# Fitting a helical minibinder to a bacterial regulator

A tyrosine, offering both an aromatic ring to lean on and a backbone to hydrogen bond with, sat among the mostly hydrophobic residues of our site. It belonged to the target, a putative transcriptional regulator from Gammaproteobacteria. The structures and effects that follow all came from a structural model, so take them as plausible predictions that no experiment has checked.

The target sequence: MIPKRLKEARLHAKLTQEKLGVLAGLEEATAYSRLSHYENGTHKPTFELVCEFARVLDVPECYFYIVDDQFAQDVLELFRRKKIG

The starting minibinder, 67 residues long: SPEERENRAIVRAHRRPLEAIASSPQELLSLAERLLESLAQQDDKLAAMFKVYVDELRAKVKAIEAQ

A model of the two together, with the target as the first chain:
Amino acid sequence: MIPKRLKEARLHAKLTQEKLGVLAGLEEATAYSRLSHYENGTHKPTFELVCEFARVLDVPECYFYIVDDQFAQDVLELFRRKKIG
Amino acid sequence: SPEERENRAIVRAHRRPLEAIASSPQELLSLAERLLESLAQQDDKLAAMFKVYVDELRAKVKAIEAQ
């Protein structure tokens, strides 16, 4: 999982790290710190948790795994146009 | 195994968006090849499993182009 993809998608959705974590099923007591570590790259989420982030943020799961910035944006834009879900 | 089931789910989650957004078999192959390159930089197991799908797409495109 590429940390900047998570941060970019969260900011687009206008969610705090704590709110995203709670919506993705994390306990409120740890949601902020866990999201901070995922976005800083100090800890890696499970794929199951990545799927919950994708659901909450309305992005395809593969978005979080695309290294090339332009390709990531192309996939995201096409996904939003087709509303793959 | 749980690991194998998870890896299959990951691969499916990568290919489904591409299949939905591609407008032709040739475009689907092109997108899948770009995604394979990205996965290969991150996770050898996922890249190897996704490559099976890419190889199937290449064979399909080759068969279509032979018609």

That tyrosine was the target's Y65, and two binder helices met it. Helix 1 ran from the target's F47, past C62 and Y65, to L78 and K82. Helix 2 covered the target's F71, I66 and V67 and reached the backbone of Y65. The best design at any moment, which we will call the current lead, was the parent and the point of comparison for the next trial.

## Along helix 1 and across to helix 2

The first trial, A20M, left predicted binding essentially unchanged. On helix 1, the alanine had touched the target's I84, whereas the longer methionine lay against F79. One hydrophobic contact apparently stood in for another, and the starting design remained the current lead.

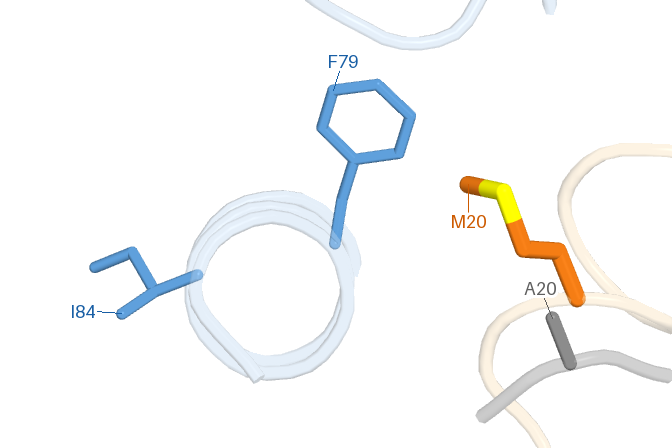
The A20M swap near target F79 and I84, with the old side chain in gray, the new one in orange and target residues in blue. In every panel, a dashed line is a polar contact in that particular model; the text follows the consensus of the predictions, so the two can differ.

With R5E, the design was about as likely to bind as before, by the model. This swap reversed a charge early in helix 1, but neither side chain kept up any contact with the target. It was not retained.

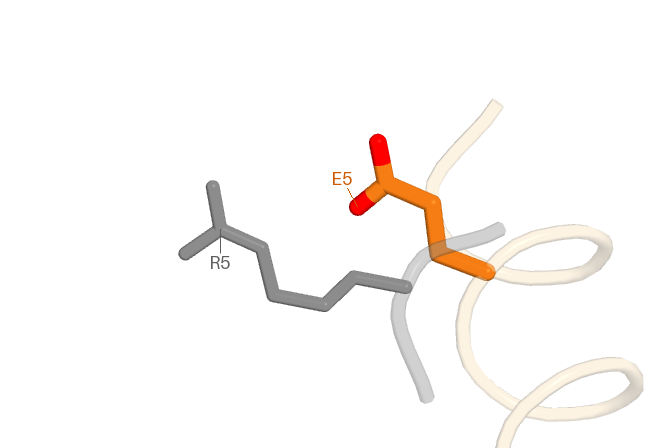
The R5E swap, with no target residue near enough to draw.

Trial 3 combined I10D with S38V and gave a far poorer predicted binder. I10 on helix 1 had rested against the target's F47, while S38 on helix 2 had grazed the stretch from Y65 to D68, along with F71. Afterwards, the model could not place the binder with confidence. A charge beside F47 could have been costly, as could a branched side chain in serine's small space, but we cannot separate the two. Both were dropped.

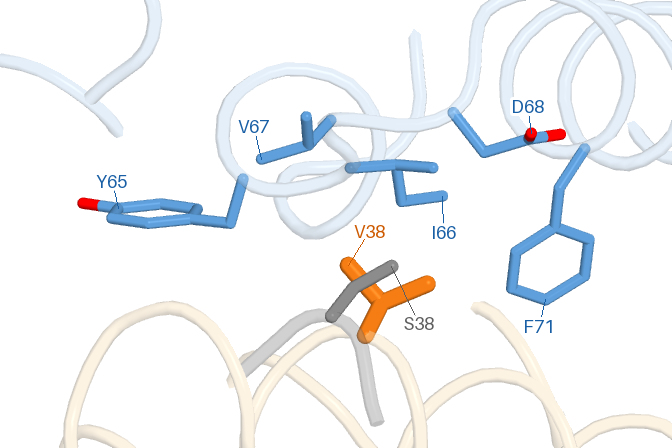
The S38V swap beside target Y65, I66, V67, D68 and F71.

A9L and I21W, both on helix 1, made the design far less likely to bind, by the model. A9 had only brushed the target's F47, and I21 had sat against L78 and K82. Again no reliable arrangement of the complex emerged. The added bulk may have disturbed how this version of the helix settled, though there were no new contacts to check that against. Neither swap was kept.

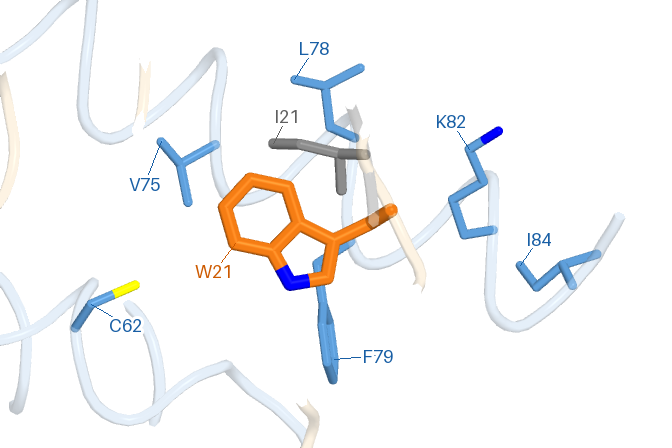
The I21W swap among target C62, V75, L78, F79, K82 and I84.

In trial 5, I10Y with L35V was predicted to bind more weakly. The tyrosine still met the target's F47, as isoleucine had. On helix 2, however, L35 had reached both I66 and F71 of the target, and the shorter valine reached only F71. That lost packing was one possible cause, and the tyrosine's polar hydroxyl another. The starting design stayed in place.

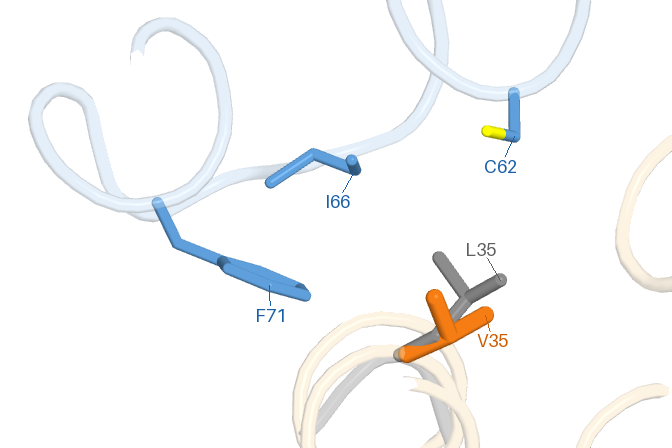
The L35V swap with target C62, I66 and F71.

## The surface around the target's C62 and Y65

Trial 6 brought H14F and D55E, and the modelled interface improved greatly. H14 on helix 1 had lain against the target's C62 and Y65. Phenylalanine kept both and added E61, although the binder's P17 lost touch with C62 and its Q42 stopped packing against Y65.

A wholly nonpolar ring is easier to bury than histidine, whose nitrogens need hydrogen bond partners. Since position 55 on helix 3 had no lasting target contact before or after, H14F was the likelier cause, though it was not tested alone. Both swaps entered the current lead.

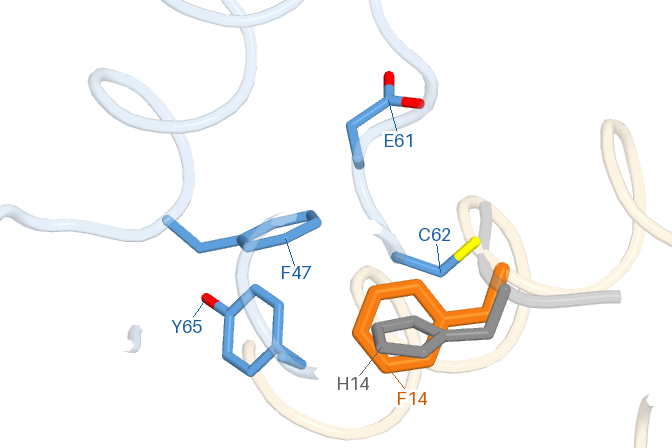
The H14F swap with target F47, E61, C62 and Y65.

Next, I10M on its own produced a better predicted binder. Isoleucine had touched the target's F47, while methionine spanned F47 and Y65. Nearby, the binder's E6 gained a hydrogen bond to the backbone of F47. In this setting, a longer, more flexible side chain seemed to help by bridging the aromatic rings, and M10 was carried forward.

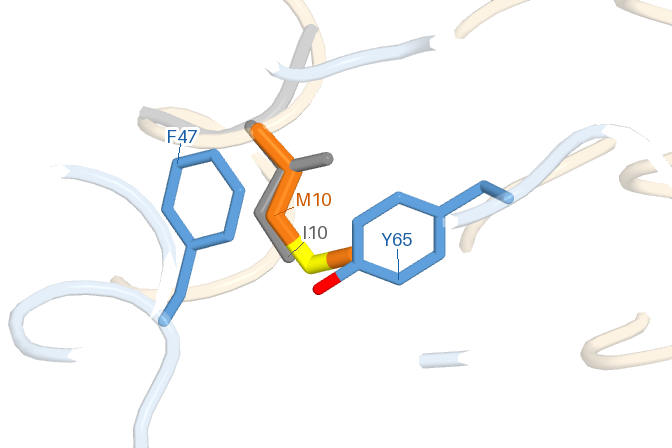
The I10M swap beside target F47 and Y65.

In trial 8, M10F and P17N together were predicted to bind more tightly. F10 kept the target's F47 and Y65 and also reached V50. Farther along helix 1, proline had simply rested on the target's P60. Asparagine lay against P60 and C62 and formed hydrogen bonds to the backbone of E61 and C62, as well as to the E61 side chain.

An amide can both donate and accept hydrogen bonds, which proline's ring cannot, so it plausibly suited this polar spot. Packing also spread, with binder I21, L31 and L39 picking up target V75, L78 and Y65, respectively. This trial alone could not divide the credit, and the current lead took on both swaps.

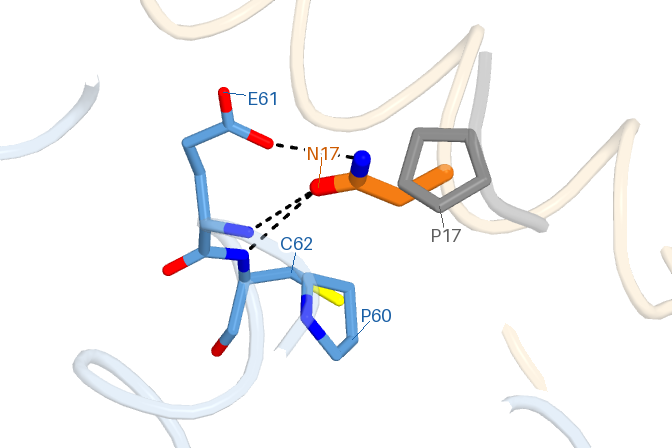
The P17N swap with target P60, E61 and C62.

## The flanks of the interface and helix 3

With L39E, the modelled interface deteriorated. The leucine on helix 2 had leaned on the target's Y65, which glutamate hardly reached. Binder F10 also lost target V50, and F14 lost E61, despite gains elsewhere such as a hydrogen bond from binder S23 to target K82. A carboxylate was probably unwelcome beside this hydrophobic cluster, and leucine stayed.

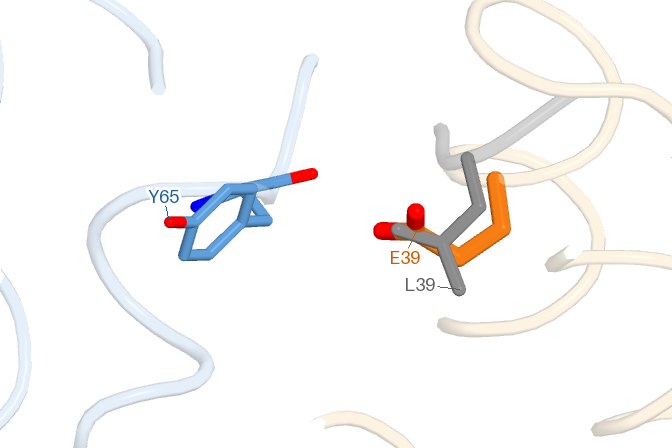
The L39E swap next to target Y65.

A20S made no appreciable difference to predicted binding. Alanine and serine alike only skimmed the target's K82, so the added hydroxyl found no evident use. As with the earlier methionine, this edge of helix 1 seemed permissive. The current lead kept its alanine.

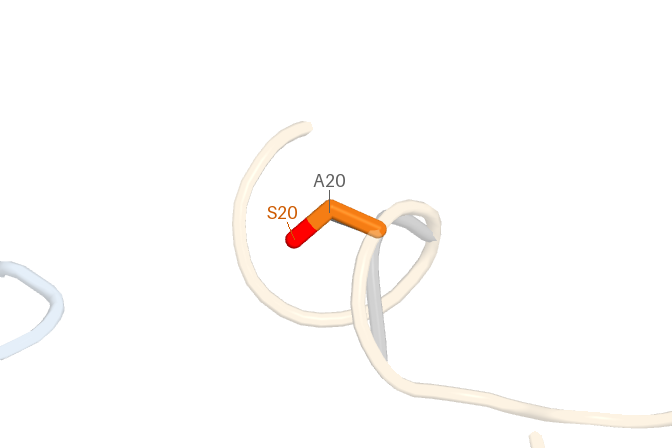
The A20S swap, with no target residue within drawing range.

Trial 11, D44E, was predicted to bind neither better nor worse. The swap lengthened an acidic side chain on helix 3, and neither version engaged the target in any lasting way. It was set aside.

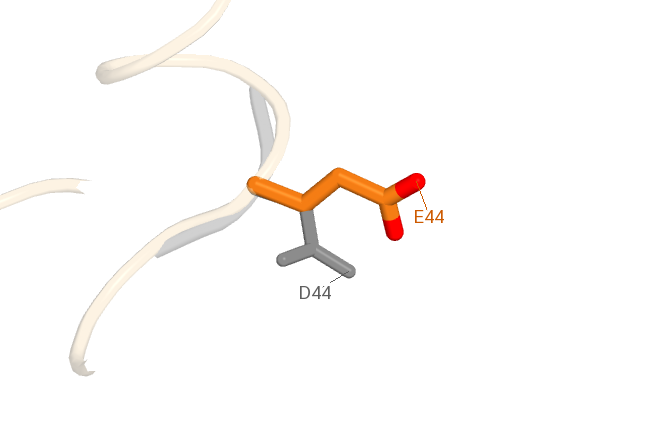
The D44E swap, with no target residue close enough to appear.

L18Y paired with L31V yielded a poorer predicted binder. On helix 1, L18 had scarcely met the target's C62, whereas tyrosine pressed against P60, L78 and F79 and hydrogen bonded to the backbone of V75. On helix 2, shortening L31 to valine preserved contact with the target's F71 but gave up L78.

Notice how attractive parts of this looked: there was even a new salt bridge from binder E27 to target R81. Yet binder F10 lost target V50, and A13 lost F47. Perhaps the tyrosine shifted helix 1, or perhaps the valine left a gap. Neither swap went forward.

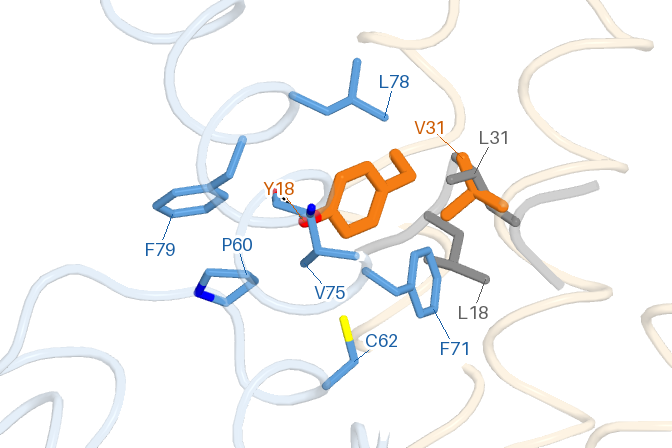
The L18Y and L31V swaps among target P60, C62, F71, V75, L78 and F79.

## Facing the target's F47 and Y65 rings

In trial 13, F10M with L39I left the design about as good a predicted binder as the current lead. Methionine held on to the target's F47 and Y65 but not V50, and I39 no longer made leucine's contact with Y65. Those contacts thus looked dispensable, suggesting that L39E had suffered from its charge more than from lost packing. The result also pointed toward N17 as the main contributor in trial 8. The current lead was unchanged.

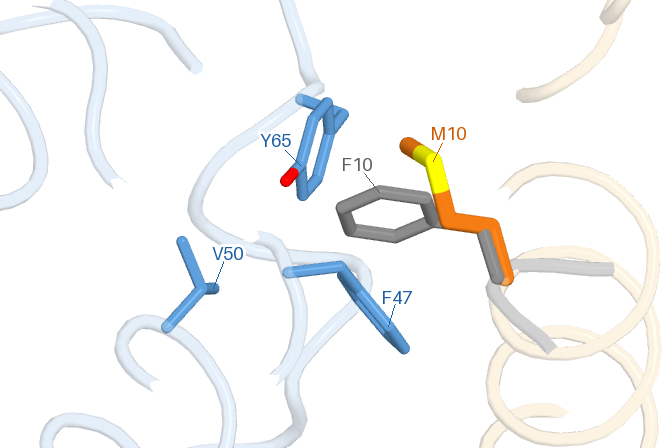
The F10M swap with target F47, V50 and Y65.

After F10Y and L35R, the design was predicted to bind far worse. Y10 retained the target's Y65 but lost F47 and V50. L35 had been touching the target's C62, while arginine lay against Y65 and F71 and hydrogen bonded to the Y65 backbone.

Both swaps brought polar groups into hydrophobic surroundings, and the new bond may not have repaid the cost of taking them out of water. As in trial 5, tyrosine at position 10 came with a change at 35, so neither could be blamed alone. Both were discarded.

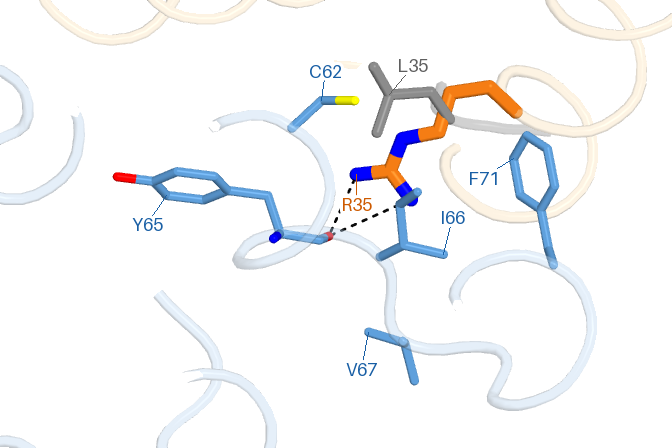
The L35R swap amid target C62, Y65, I66, V67 and F71.

F10I, together with L39I, left the modelled interface about level. Of phenylalanine's partners on the target, I10 kept F47 and gave up V50 and Y65, while I39 again lost steady contact. Methionine had outdone isoleucine earlier, but no such advantage was apparent here, perhaps because N17 now helped hold the helix. The current lead retained F10 and L39.

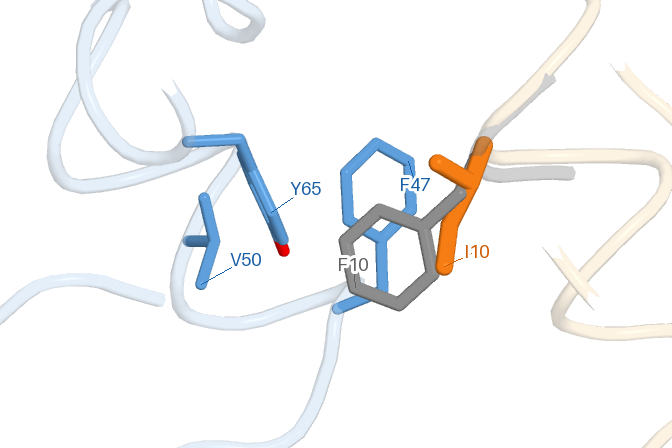
The F10I swap beside target F47, V50 and Y65.

Trial 16 joined F14Q to M49Q, and the modelled interface deteriorated sharply. F14 had covered the target's E61, C62 and Y65. Glutamine touched only C62, although it added a hydrogen bond to that residue's backbone. Binder F10 also lost target V50, and N17 lost P60.

Position 49 on helix 3 had no steady target contact in either form, though an effect on the binder's own fold remained possible. Read alongside trial 6, this suggested that the nonpolar ring at position 14 mattered a good deal. The pair was rejected.

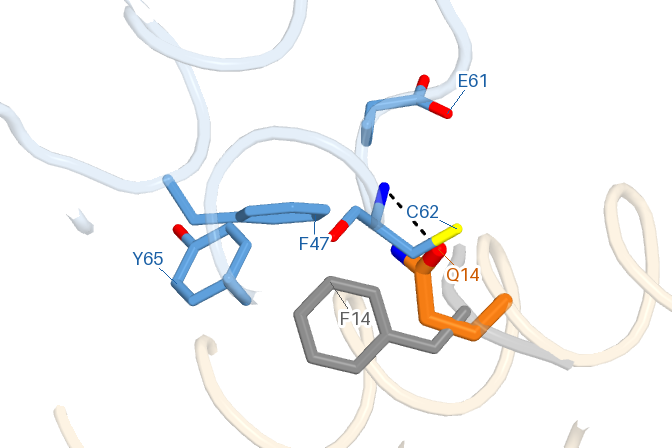
The F14Q swap with target F47, E61, C62 and Y65.

## From the target's V67 loop to the helix bearing L78

With A9W and Q42L, predicted binding held about steady. Tryptophan on helix 1 met the target's F47, just as alanine had. On helix 2, Q42 had touched the target's I2 and hydrogen bonded to the backbone of M1 and Y65. Leucine gave up those bonds and nestled against I2, Y65 and V67. Hydrophobic contact may have compensated for the polar bonds, but neither swap was adopted.

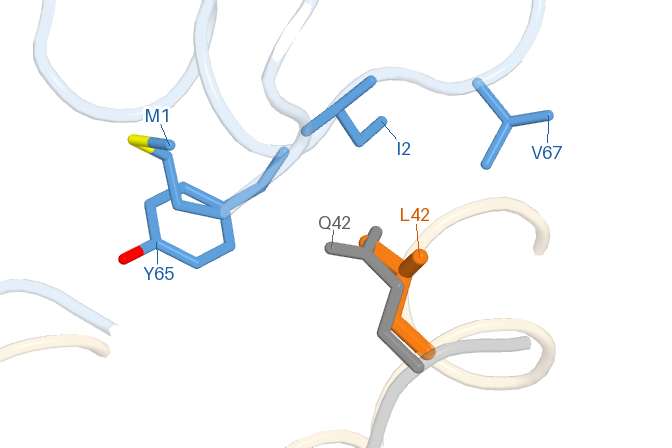
The Q42L swap near target M1, I2, Y65 and V67.

A13E and S38T made the design less likely to bind, by the model. On helix 1, E13 kept alanine's contact with the target's F47 but brought a negative charge close to the target's E61. On helix 2, T38 preserved serine's contact with target I66 and its hydrogen bond to the V67 backbone, yet no longer packed against V67. Binder L31, L39 and Q41 lost contacts too. Charge repulsion, crowding by threonine's extra methyl group, or both could have been responsible, and the current lead stood.

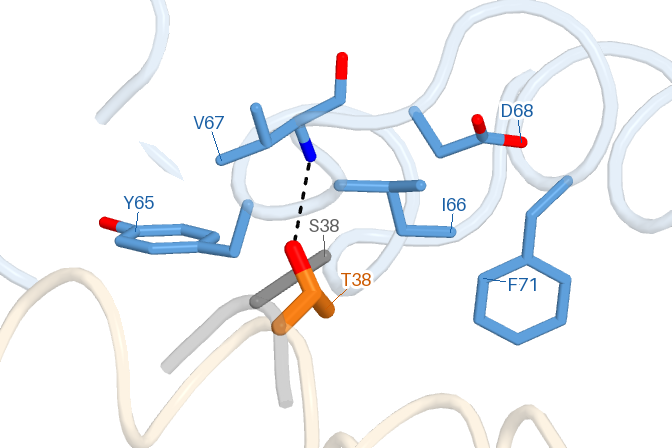
The S38T swap alongside target Y65, I66, V67, D68 and F71.

In trial 19, I21W and L31Y were predicted to bind about as tightly as the current lead. Tryptophan kept isoleucine's contacts with the target's V75, L78, F79 and K82 and extended to P60 and C62. Y31 met the target's F71 and L78 as leucine had, and binder R34 gained a salt bridge to target D68. The contacts did not explain why these additions brought no benefit, and the swaps were not kept.

Recall that I21W had also been part of the large setback in trial 4. Its tolerance here suggested that the earlier result depended on the accompanying A9L or on the surrounding sequence.

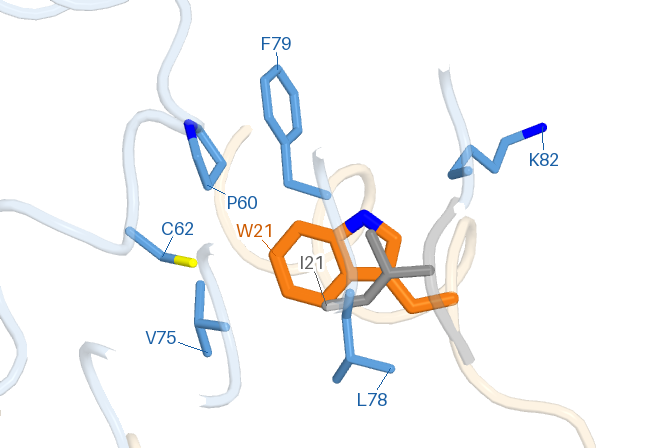
The I21W swap among target P60, C62, V75, L78, F79 and K82.

## The interface as a whole

The best design overall was the one from trial 8, a far better predicted binder than the start, with a confidently modelled interface. It carried I10F, reached by way of methionine, along with H14F, P17N and D55E.

Its sequence: SPEERENRAFVRAFRRNLEAIASSPQELLSLAERLLESLAQQDDKLAAMFKVYVEELRAKVKAIEAQ

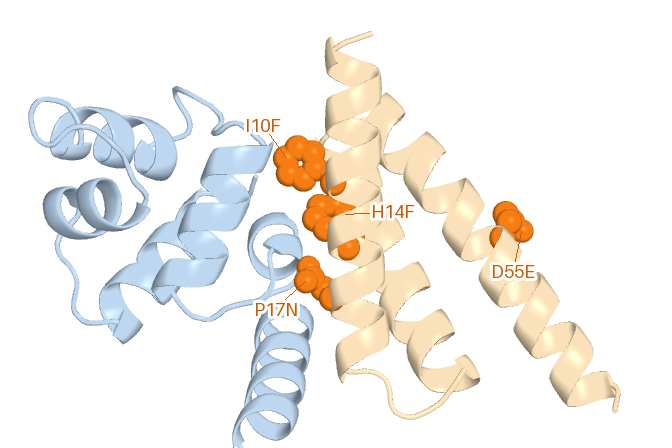
The whole final complex, with the target in pale blue, the binder in pale orange and side chains that differ from the start as orange spheres.

So what did this target want from a binder? On helix 1, the predictions favored phenylalanine at position 14, against the target's C62 and Y65, and asparagine at 17, hydrogen bonding to the backbone of E61 and C62. They favored a nonpolar side chain at 10 against the target's F47, with phenylalanine, methionine and isoleucine all serving once N17 was present. A hydrophobic residue at 21 covered the patch around the target's L78.

On helix 2, the predictions favored leucine at 35, a side chain larger than valine at 31, a small serine at 38 against the target's V67 backbone, and a nonpolar residue at 39. Positions 20 and 42 allowed more freedom.

They disfavored glutamate at binder position 39 and, on the less certain evidence of paired swaps, aspartate or tyrosine at 10, an acid at 13, glutamine at 14, tyrosine at 18, valine or arginine at 35, and branching at 38. Overall, the better predicted binders kept charge off the target's hydrophobic patches and added hydrogen bonds where these cost no packing.